A binder at this site had to deal with a mostly polar surface: a strand rich in hydroxyl groups, flanking loops that carry acidic residues, and a helix with a tryptophan set among charged side chains. Such groups are comfortable in water, so covering them pays only if the binder offers something in return. The target was a bacterial STAS domain-containing protein, and the binder was an antibody Fv. All structures and outcomes here came from a structural model and, however plausible, remain unverified predictions.

Target: MDPEEILQITSTSDDQNPGWIQVNLAGKLSSDAAKWFRSEINRLLISGYREIDLDLSSLQYIDSFGLAELVPAYLGACEKKGTLRIINPRRLIRHILVSAHLDDVIEIGPAQEK

Starting design: VH: QVQLQESGPGLVKPSETLSLTCTVSGGSISSSRYSWGWIRQPPGKGLEWIGSISSSGSTNYNPSLKSRVTISVDTSKNQFSLKMNSMTAADTAVYYCARIPPNGRTGNTITVYPNKMYWGQGTLVTVSS VL: QSALTQPPSVSGAPGQRVAISCTGSSANIGAGMSVHWYQQLPRTAPKLLIYGDSFRASGVPDRFSGSQSGTSASLVITGLQPEDEADYFCQSIDYNSLHYVFGTGTKVTVL

Here is the predicted structure of the unmutated complex.
């Protein structure tokens, strides 16, 4: 499997809510994909989005490299007077995020039941 | 590892049709979500995107070449092809085939992948009388 | 836009630093589309050097670095080596059509 193919990022905006965007991560948030993820969040902030819902419903895997990029992405949004929150994590992913204490910094929604 | 190899004539007469084939090995076109494309480079000059074909068969051509270009896939041979009509001396170039990430846009939704193109070795096509 | 603008050539002595600019527009780099860099040795296909603005491809030495700001990008080579003499191309994508947009190319000469 090509490592750069393990993460897909899908962004959906709403014309009725122009500062808001939903960013869905599918696959694995690890290694170089984690840096690329943060680059995409920066791109959205530069484009004027301020309220980012990071949808993890399709995220299957996250490691220490992925975890290391979530707080910087959140802080980048806060620097521009916006926010980033995590929604729809699968139960295992949510457990990993909470065990790493990311819920002390980032709003993390309830786990999806499977 | 996916590998791409161009094949076809190195010499084409003016007004004739160029036909090039790219053979894919180390991966399958029919089971891939990638797009497959052609890029050319006139000697000593920059790169020009010609066009691509998606896994669903949708084509996306450079507007300046669109009237002369057809890209197609032969899944039974794991190949894709370029056909370019009405060749002139200005079409003399090295032609590359490539595997292209399947980024997409539908309305307010954008899907992105890391942009890693895989290139063939290139084949020189000379248009001369 | 049909092409990203690069200087035709840059040069430096071994060990020096060279920088290559890549200027796009609001339709590509300025819309936030990533910039990729390729190294092309004579009579060979372009080889991926930098992807996603600043990430080095596998096996690429850390003397190569990329950055992006506004509608432009930059490739920097520090500690210039004779083997770095090549053509360098940037590449982005048009935001709306997703057509590929290549740079005009820069020849790096090692003096």
């Amino acid at each position: 499997m090509d490592p750069e193919e393990i993460l897909q990022i899908t962004s959906t905006s709403d014309d009725q809510n122009p500062g808001w965007i939903q960013v869905n991560l599918a696959g694995k948030l690890s290694s170089d994909a984690a840096k690329w993820f943060r680059s995409e969040i920066n791109r959205l902030l530069i484009s004027g989005y301020r309220e980012i819902d990071l949808d993890l419903s399709s995220l299957q895997y996250i490691d220490s490299f992925g975890l290391a990029e979530l707080v910087p992405a959140y802080l980048g949004a806060c620097e521009k007077k916006g926010t980033l929150r995590i929604i729809n994590p699968r139960r295992l992913i949510r457990h990993i995020l909470v065990s790493a204490h990311l819920d002390d910094v980032i709003e993390i929604g309830p786990a999806q039941e499977k | 590892q996916v590998q791409l190899q161009e094949s076809g004539p190195g010499l084409v007469k003016p007004s004739e049709t160029l036909s090039l084939t790219c053979t894919v090995s180390g991966g399958s076109i029919s089971s891939s979500r990638y797009s497959w494309g052609w890029i050319r480079q006139p000697p000593g000059k920059g790169l020009e995107w010609i066009g691509s074909i998606s896994s669903s068969g949708s084509t996306n051509y450079n507007p300046s070449l669109k009237s002369r270009v057809t890209i197609s896939v032969d899944t039974s041979k794991n190949q894709f092809s370029l056909k370019m009509n009405s060749m002139t001396a200005a079409d003399t170039a090295v032609y590359y085939c490539a595997r292209i990430p399947p980024n997409g846009r539908t309305g307010n939704t954008i899907t992105v992948y890391p942009n890693k193109m895989y290139w063939g070795q290139g084949t020189l096509v000379t248009v001369s009388s | 836009q049909s092409a990203l603008t690069q200087p035709p050539s840059v040069s430096g002595a071994p060990g020096q630093r060279v920088a290559i600019s890549c200027t796009g527009s609001s339709a590509n780099i300025g819309a936030g589309m990533s910039v990729h860099w390729y190294q092309q040795l004579p009579r060979t296909a372009p080889k991926l050097l930098i992807y996603g603005d600043s990430f080095r491809a596998s096996g690429v030495p850390d003397r190569f670095s990329g950055s992006q700001s506004g509608t432009s990008a930059s490739l920097v080579i520090t500690g210039l080596q004779p083997e770095d003499e090549a053509d360098y191309f940037c590449q982005s994508i048009d935001y709306n059509s997703l057509h590929y947009v290549f740079g005009t190319g820069t020849k790096v000469t090692v003096l």

Binder residues carry H: for the heavy chain or L: for the light chain, target residues have no prefix, and numbering is sequential along each chain. At the start, CDR-H3 ran along target residues 10–13, H:R99 formed salt bridges with D2 and E5, and the light chain met the helix at D32 and K35. Each step was compared with the baseline, the best design up to that point.

## Step 1: H:Y113R

H:Y113R scored far below the baseline. The CDR-H3 tyrosine had only grazed L7, Q8 and W36, yet with arginine the model could not place the binder reliably. The ring may have mattered for the loop's shape more than its light contacts suggested.

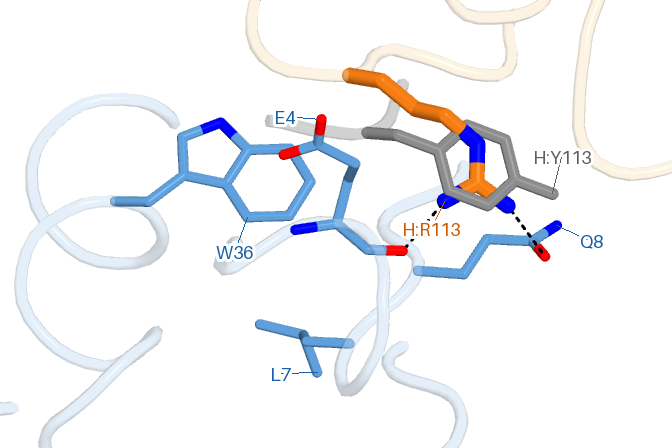
H:Y113R near target E4, L7, Q8 and W36, with the old side chain gray, the new one orange and target residues blue. Here and below, any dashes link polar atoms that lie close in one sampled model; the text goes by what most predictions agree on, which may be fewer bonds.

## Step 2: H:N108R

The calculation disfavored H:N108R. This CDR-H3 asparagine had rested against S13 and paired with it backbone to backbone, whereas the variant had no dependable binding geometry. A positive charge near D14 and D15 might look attractive, but the long side chain apparently suited the spot less well.

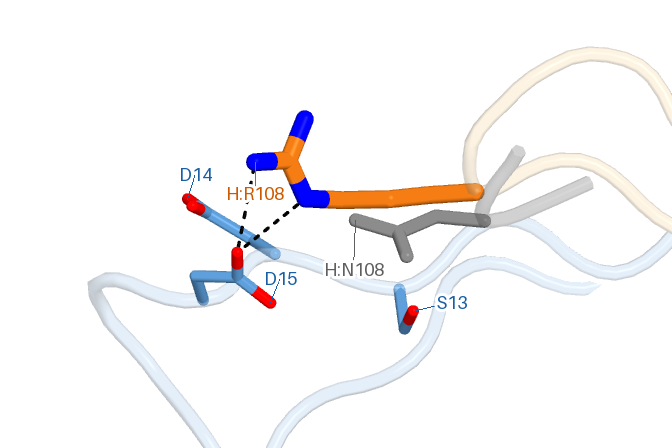
H:N108R beside target S13, D14 and D15.

## Step 3: H:N108S

H:N108S ranked far worse. Serine is small and polar and can in principle make the same backbone hydrogen bond to S13, but the complex again became uncertain. Excess bulk therefore could not be the whole explanation at this position.

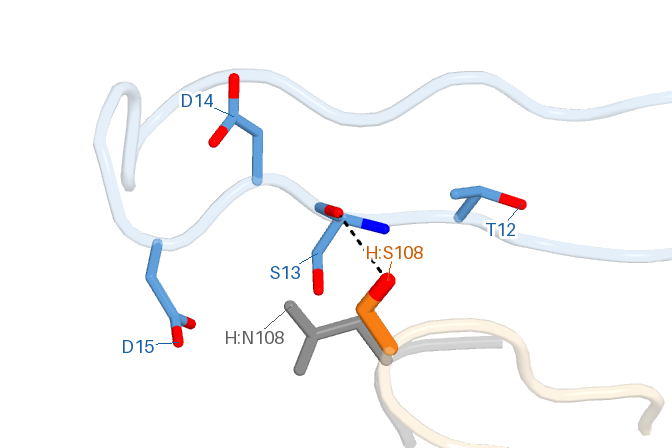
H:N108S with target T12, S13, D14 and D15.

## Step 4: H:T109E

H:T109E scored about level with the baseline and was not kept. The CDR-H3 threonine's hydrogen bond to T12 gave way to glutamate lying against T10. The position seemed to tolerate a longer, charged side chain without profiting from it.

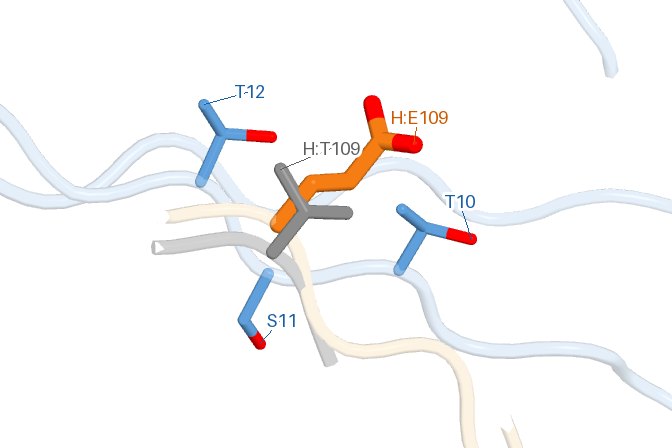
H:T109E opposite target T10, S11 and T12.

## Step 5: H:Y113N

H:Y113N brought a large predicted loss. With a small amide replacing the ring near L7, Q8 and W36, no convincing complex emerged. Neutral and charged polar replacements had now fared alike, which suggested that the aromatic ring was useful.

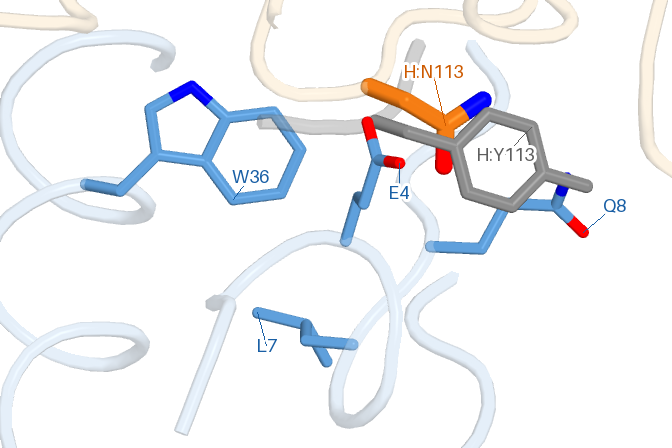
H:Y113N near target E4, L7, Q8 and W36.

## Step 6: H:K116R

H:K116R left the ranking essentially unchanged, and lysine stayed. This CDR-H3 residue went from faint contact with E4 to a salt bridge with D2. Exposed ion pairs often gain little over hydration, which may be why the new one did not register.

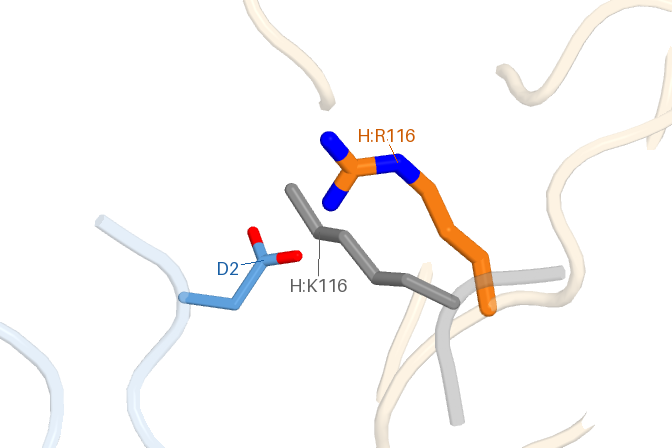
H:K116R and target D2, with the old binder laid onto the new pose.

## Step 7: H:N108Q

H:N108Q was predicted to impair binding. Glutamine preserved the backbone pairing and packing with S13 and added hydrogen bonds to S13 and D15, while the backbone of L:G32 gained one to R43. These richer contacts did not explain the loss. With arginine and serine also disfavored, asparagine's particular length and amide seemed to fit best.

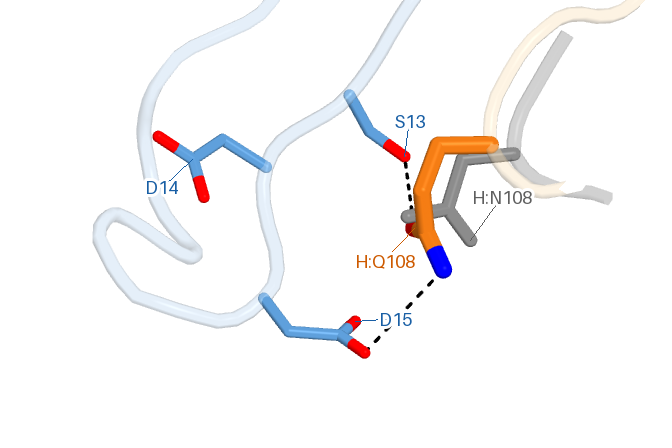
H:N108Q beside target S13, D14 and D15.

## Step 8: H:Y95's light-chain position, L:Y95E

L:Y95E fell far below the baseline in score. The CDR-L3 tyrosine had brushed R43, and although glutamate could in principle pair with that arginine, the binder's placement became unreliable. The ring perhaps supplied a flat surface for R43 or supported the neighboring loops.

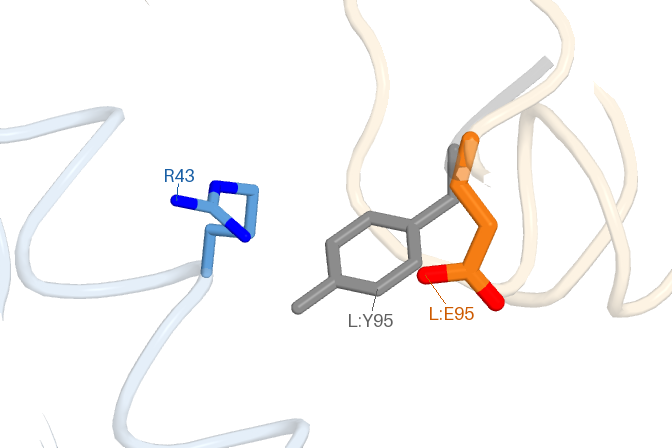
L:Y95E near target R43, with the variant laid onto the earlier design's pose.

## Step 9: H:V112P

The calculation strongly disfavored H:V112P. Valine in CDR-H3 had sat loosely against I9, W36 and E40, and the proline variant yielded no trustworthy complex. Proline lacks a backbone NH and restricts the chain, so it probably interfered with the loop's extended run beside the target strand.

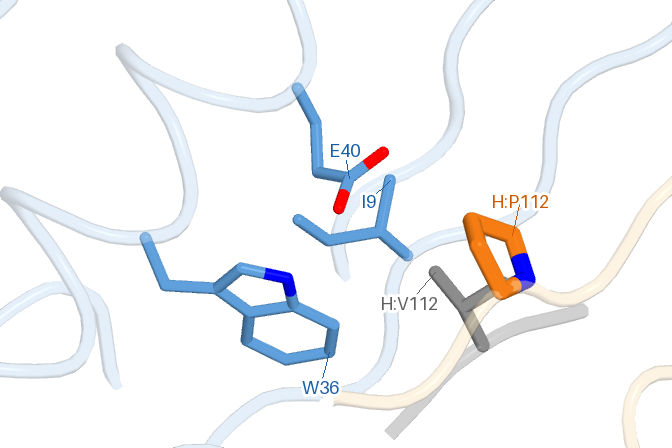
H:V112P among target I9, W36 and E40.

## Step 10: L:Y51S

L:Y51S ranked better and became the baseline. The framework tyrosine had hydrogen-bonded to D32, whereas serine made no lasting contact with the target. Losing that bond did not itself explain the gain, though removing a bulky ring may have let the binder settle more comfortably.

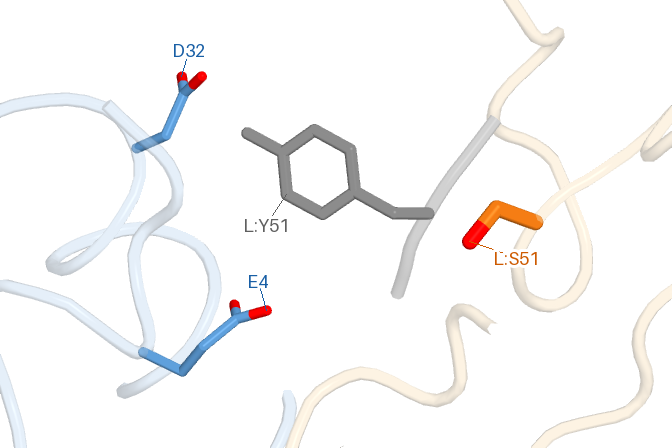
L:Y51S with target E4 and D32.

## Step 11: H:N103Y, H:V112F and H:P114Y

Together, the CDR-H3 edits H:N103Y, H:V112F and H:P114Y scored below the baseline. Position 103 stayed clear of the target before and after. Where valine had skimmed W36 and E40, H:F112 paired with the I9 backbone and packed against I9, S11, E40 and L44. H:Y114 retained proline's contact with W36, reached D2, P3 and E4, and made a backbone hydrogen bond with E4.

Elsewhere, H:Y118 bonded to D2, the L:G32 backbone bonded to R43, and L:F55 met W36. However, H:T111 lost its hydrogen bond to T10 and H:Y113 left W36. Those losses may have outweighed the additions, but no single edit could be blamed.

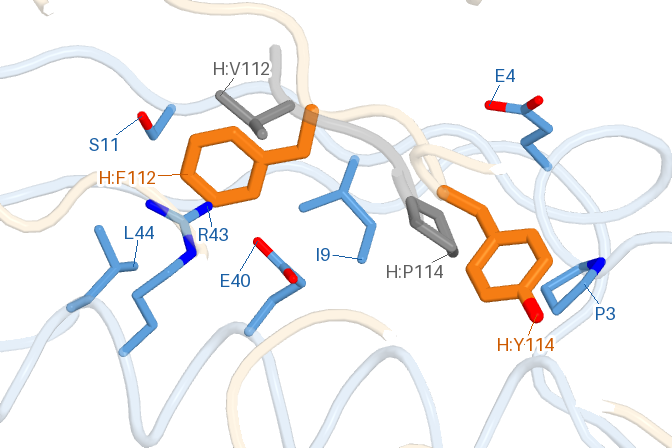
H:V112F and H:P114Y with target P3, E4, I9, S11, E40, R43 and L44.

## Step 12: H:T109S, H:T111M and L:G32N

A large predicted loss followed the combination of H:T109S, H:T111M and L:G32N. The threonines had hydrogen-bonded to T12 and T10, and the CDR-L1 glycine had lain close to R43, I46 and S47. The model found no clear arrangement for the variant. Removing the hydroxyl at 111, loosening the strand at 109 or crowding the helix could each have contributed.

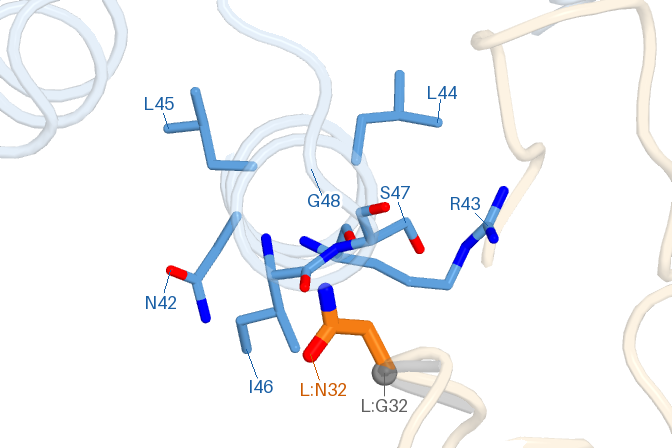
L:G32N near target residues N42 through G48, with the variant laid onto the earlier design's pose.

## Step 13: H:V112F, H:P114Y and L:F55Y

H:V112F, H:P114Y and L:F55Y were jointly predicted to improve binding, and all were carried forward. The binder shifted on the target. H:F112 replaced valine's light contacts with packing on W36 and a backbone hydrogen bond to I9. H:Y114 paired with the L7 backbone, which proline had not done, and covered D32 and A33 as well as W36. In CDR-L2, L:Y55 rested against D32, where phenylalanine had lacked a consistent partner in the baseline.

H:N108 also gained a hydrogen bond to D15, and H:T111 packed against Q8. H:R33 lost its bond to the E4 backbone, and H:Y113 moved off E4 and W36.

Longer strand pairing and aromatic cover for the helix plausibly accounted for the gain. Yet the same heavy-chain pair had been disfavored in step 11, alongside H:N103Y and without L:F55Y, so the credit belonged to the combination.

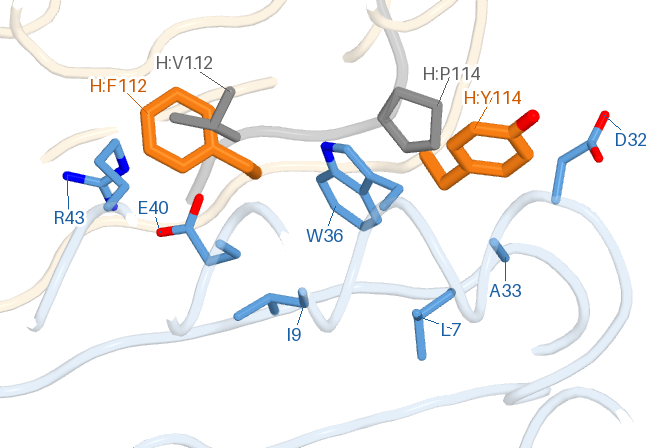
H:P114Y and H:V112F with target L7, I9, D32, A33, W36, E40 and R43, with the old binder laid onto the new pose.

## Step 14: H:Y113R

Repeated on the new baseline, H:Y113R ranked worse. Tyrosine's packing against Q8 became an arginine hydrogen bond to the same residue, and L:Y55 gained a hydrogen bond to D32. The penalty was milder than in step 1, but the added polar bonds apparently did not make up for the ring.

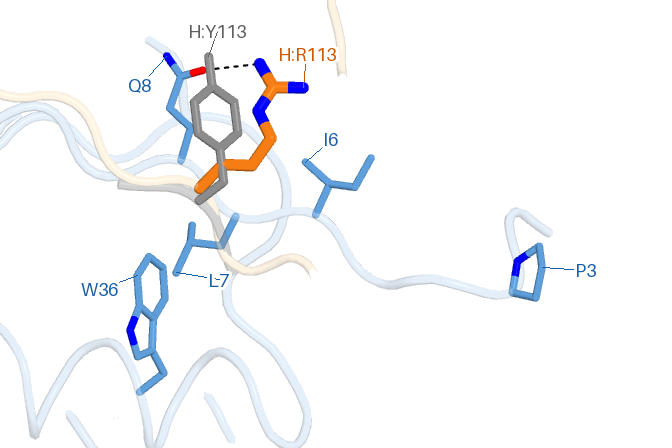
H:Y113R with target P3, I6, L7, Q8 and W36.

## What the predictions favored

The best design came from step 13 and carried L:Y51S, H:V112F, H:P114Y and L:F55Y. It ranked far better than the start, and its interface was modelled with confidence.

Final design: VH: QVQLQESGPGLVKPSETLSLTCTVSGGSISSSRYSWGWIRQPPGKGLEWIGSISSSGSTNYNPSLKSRVTISVDTSKNQFSLKMNSMTAADTAVYYCARIPPNGRTGNTITFYYNKMYWGQGTLVTVSS VL: QSALTQPPSVSGAPGQRVAISCTGSSANIGAGMSVHWYQQLPRTAPKLLISGDSYRASGVPDRFSGSQSGTSASLVITGLQPEDEADYFCQSIDYNSLHYVFGTGTKVTVL

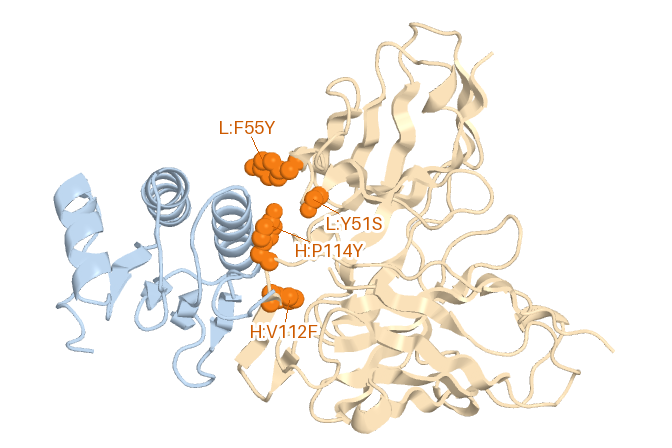
The whole final complex, with the target pale blue, the binder pale orange and side chains that differ from the start as orange spheres.

The predictions favored an extended CDR-H3 in which H:N108, H:I110, H:F112 and H:Y114 paired their backbones with S13, S11, I9 and L7. Asparagine was preferred at H:108, where it also reached D15. Threonines at H:109 and H:111 matched the hydroxyls of T12 and T10, although H:109 tolerated glutamate. Tyrosine at H:113 lay against Q8, and H:N115 against I6.

On the helix, the favored arrangement was aromatic: H:F112 and H:Y114 on W36, H:Y114 and L:Y55 at D32, and L:Y95 on R43, with a small serine at L:51. The calculations argued against proline at H:112, longer or shorter replacements for H:N108, and trading the rings at H:113 or L:95 for charged or small polar groups. Added salt bridges or side-chain hydrogen bonds were not enough on their own to improve predicted binding.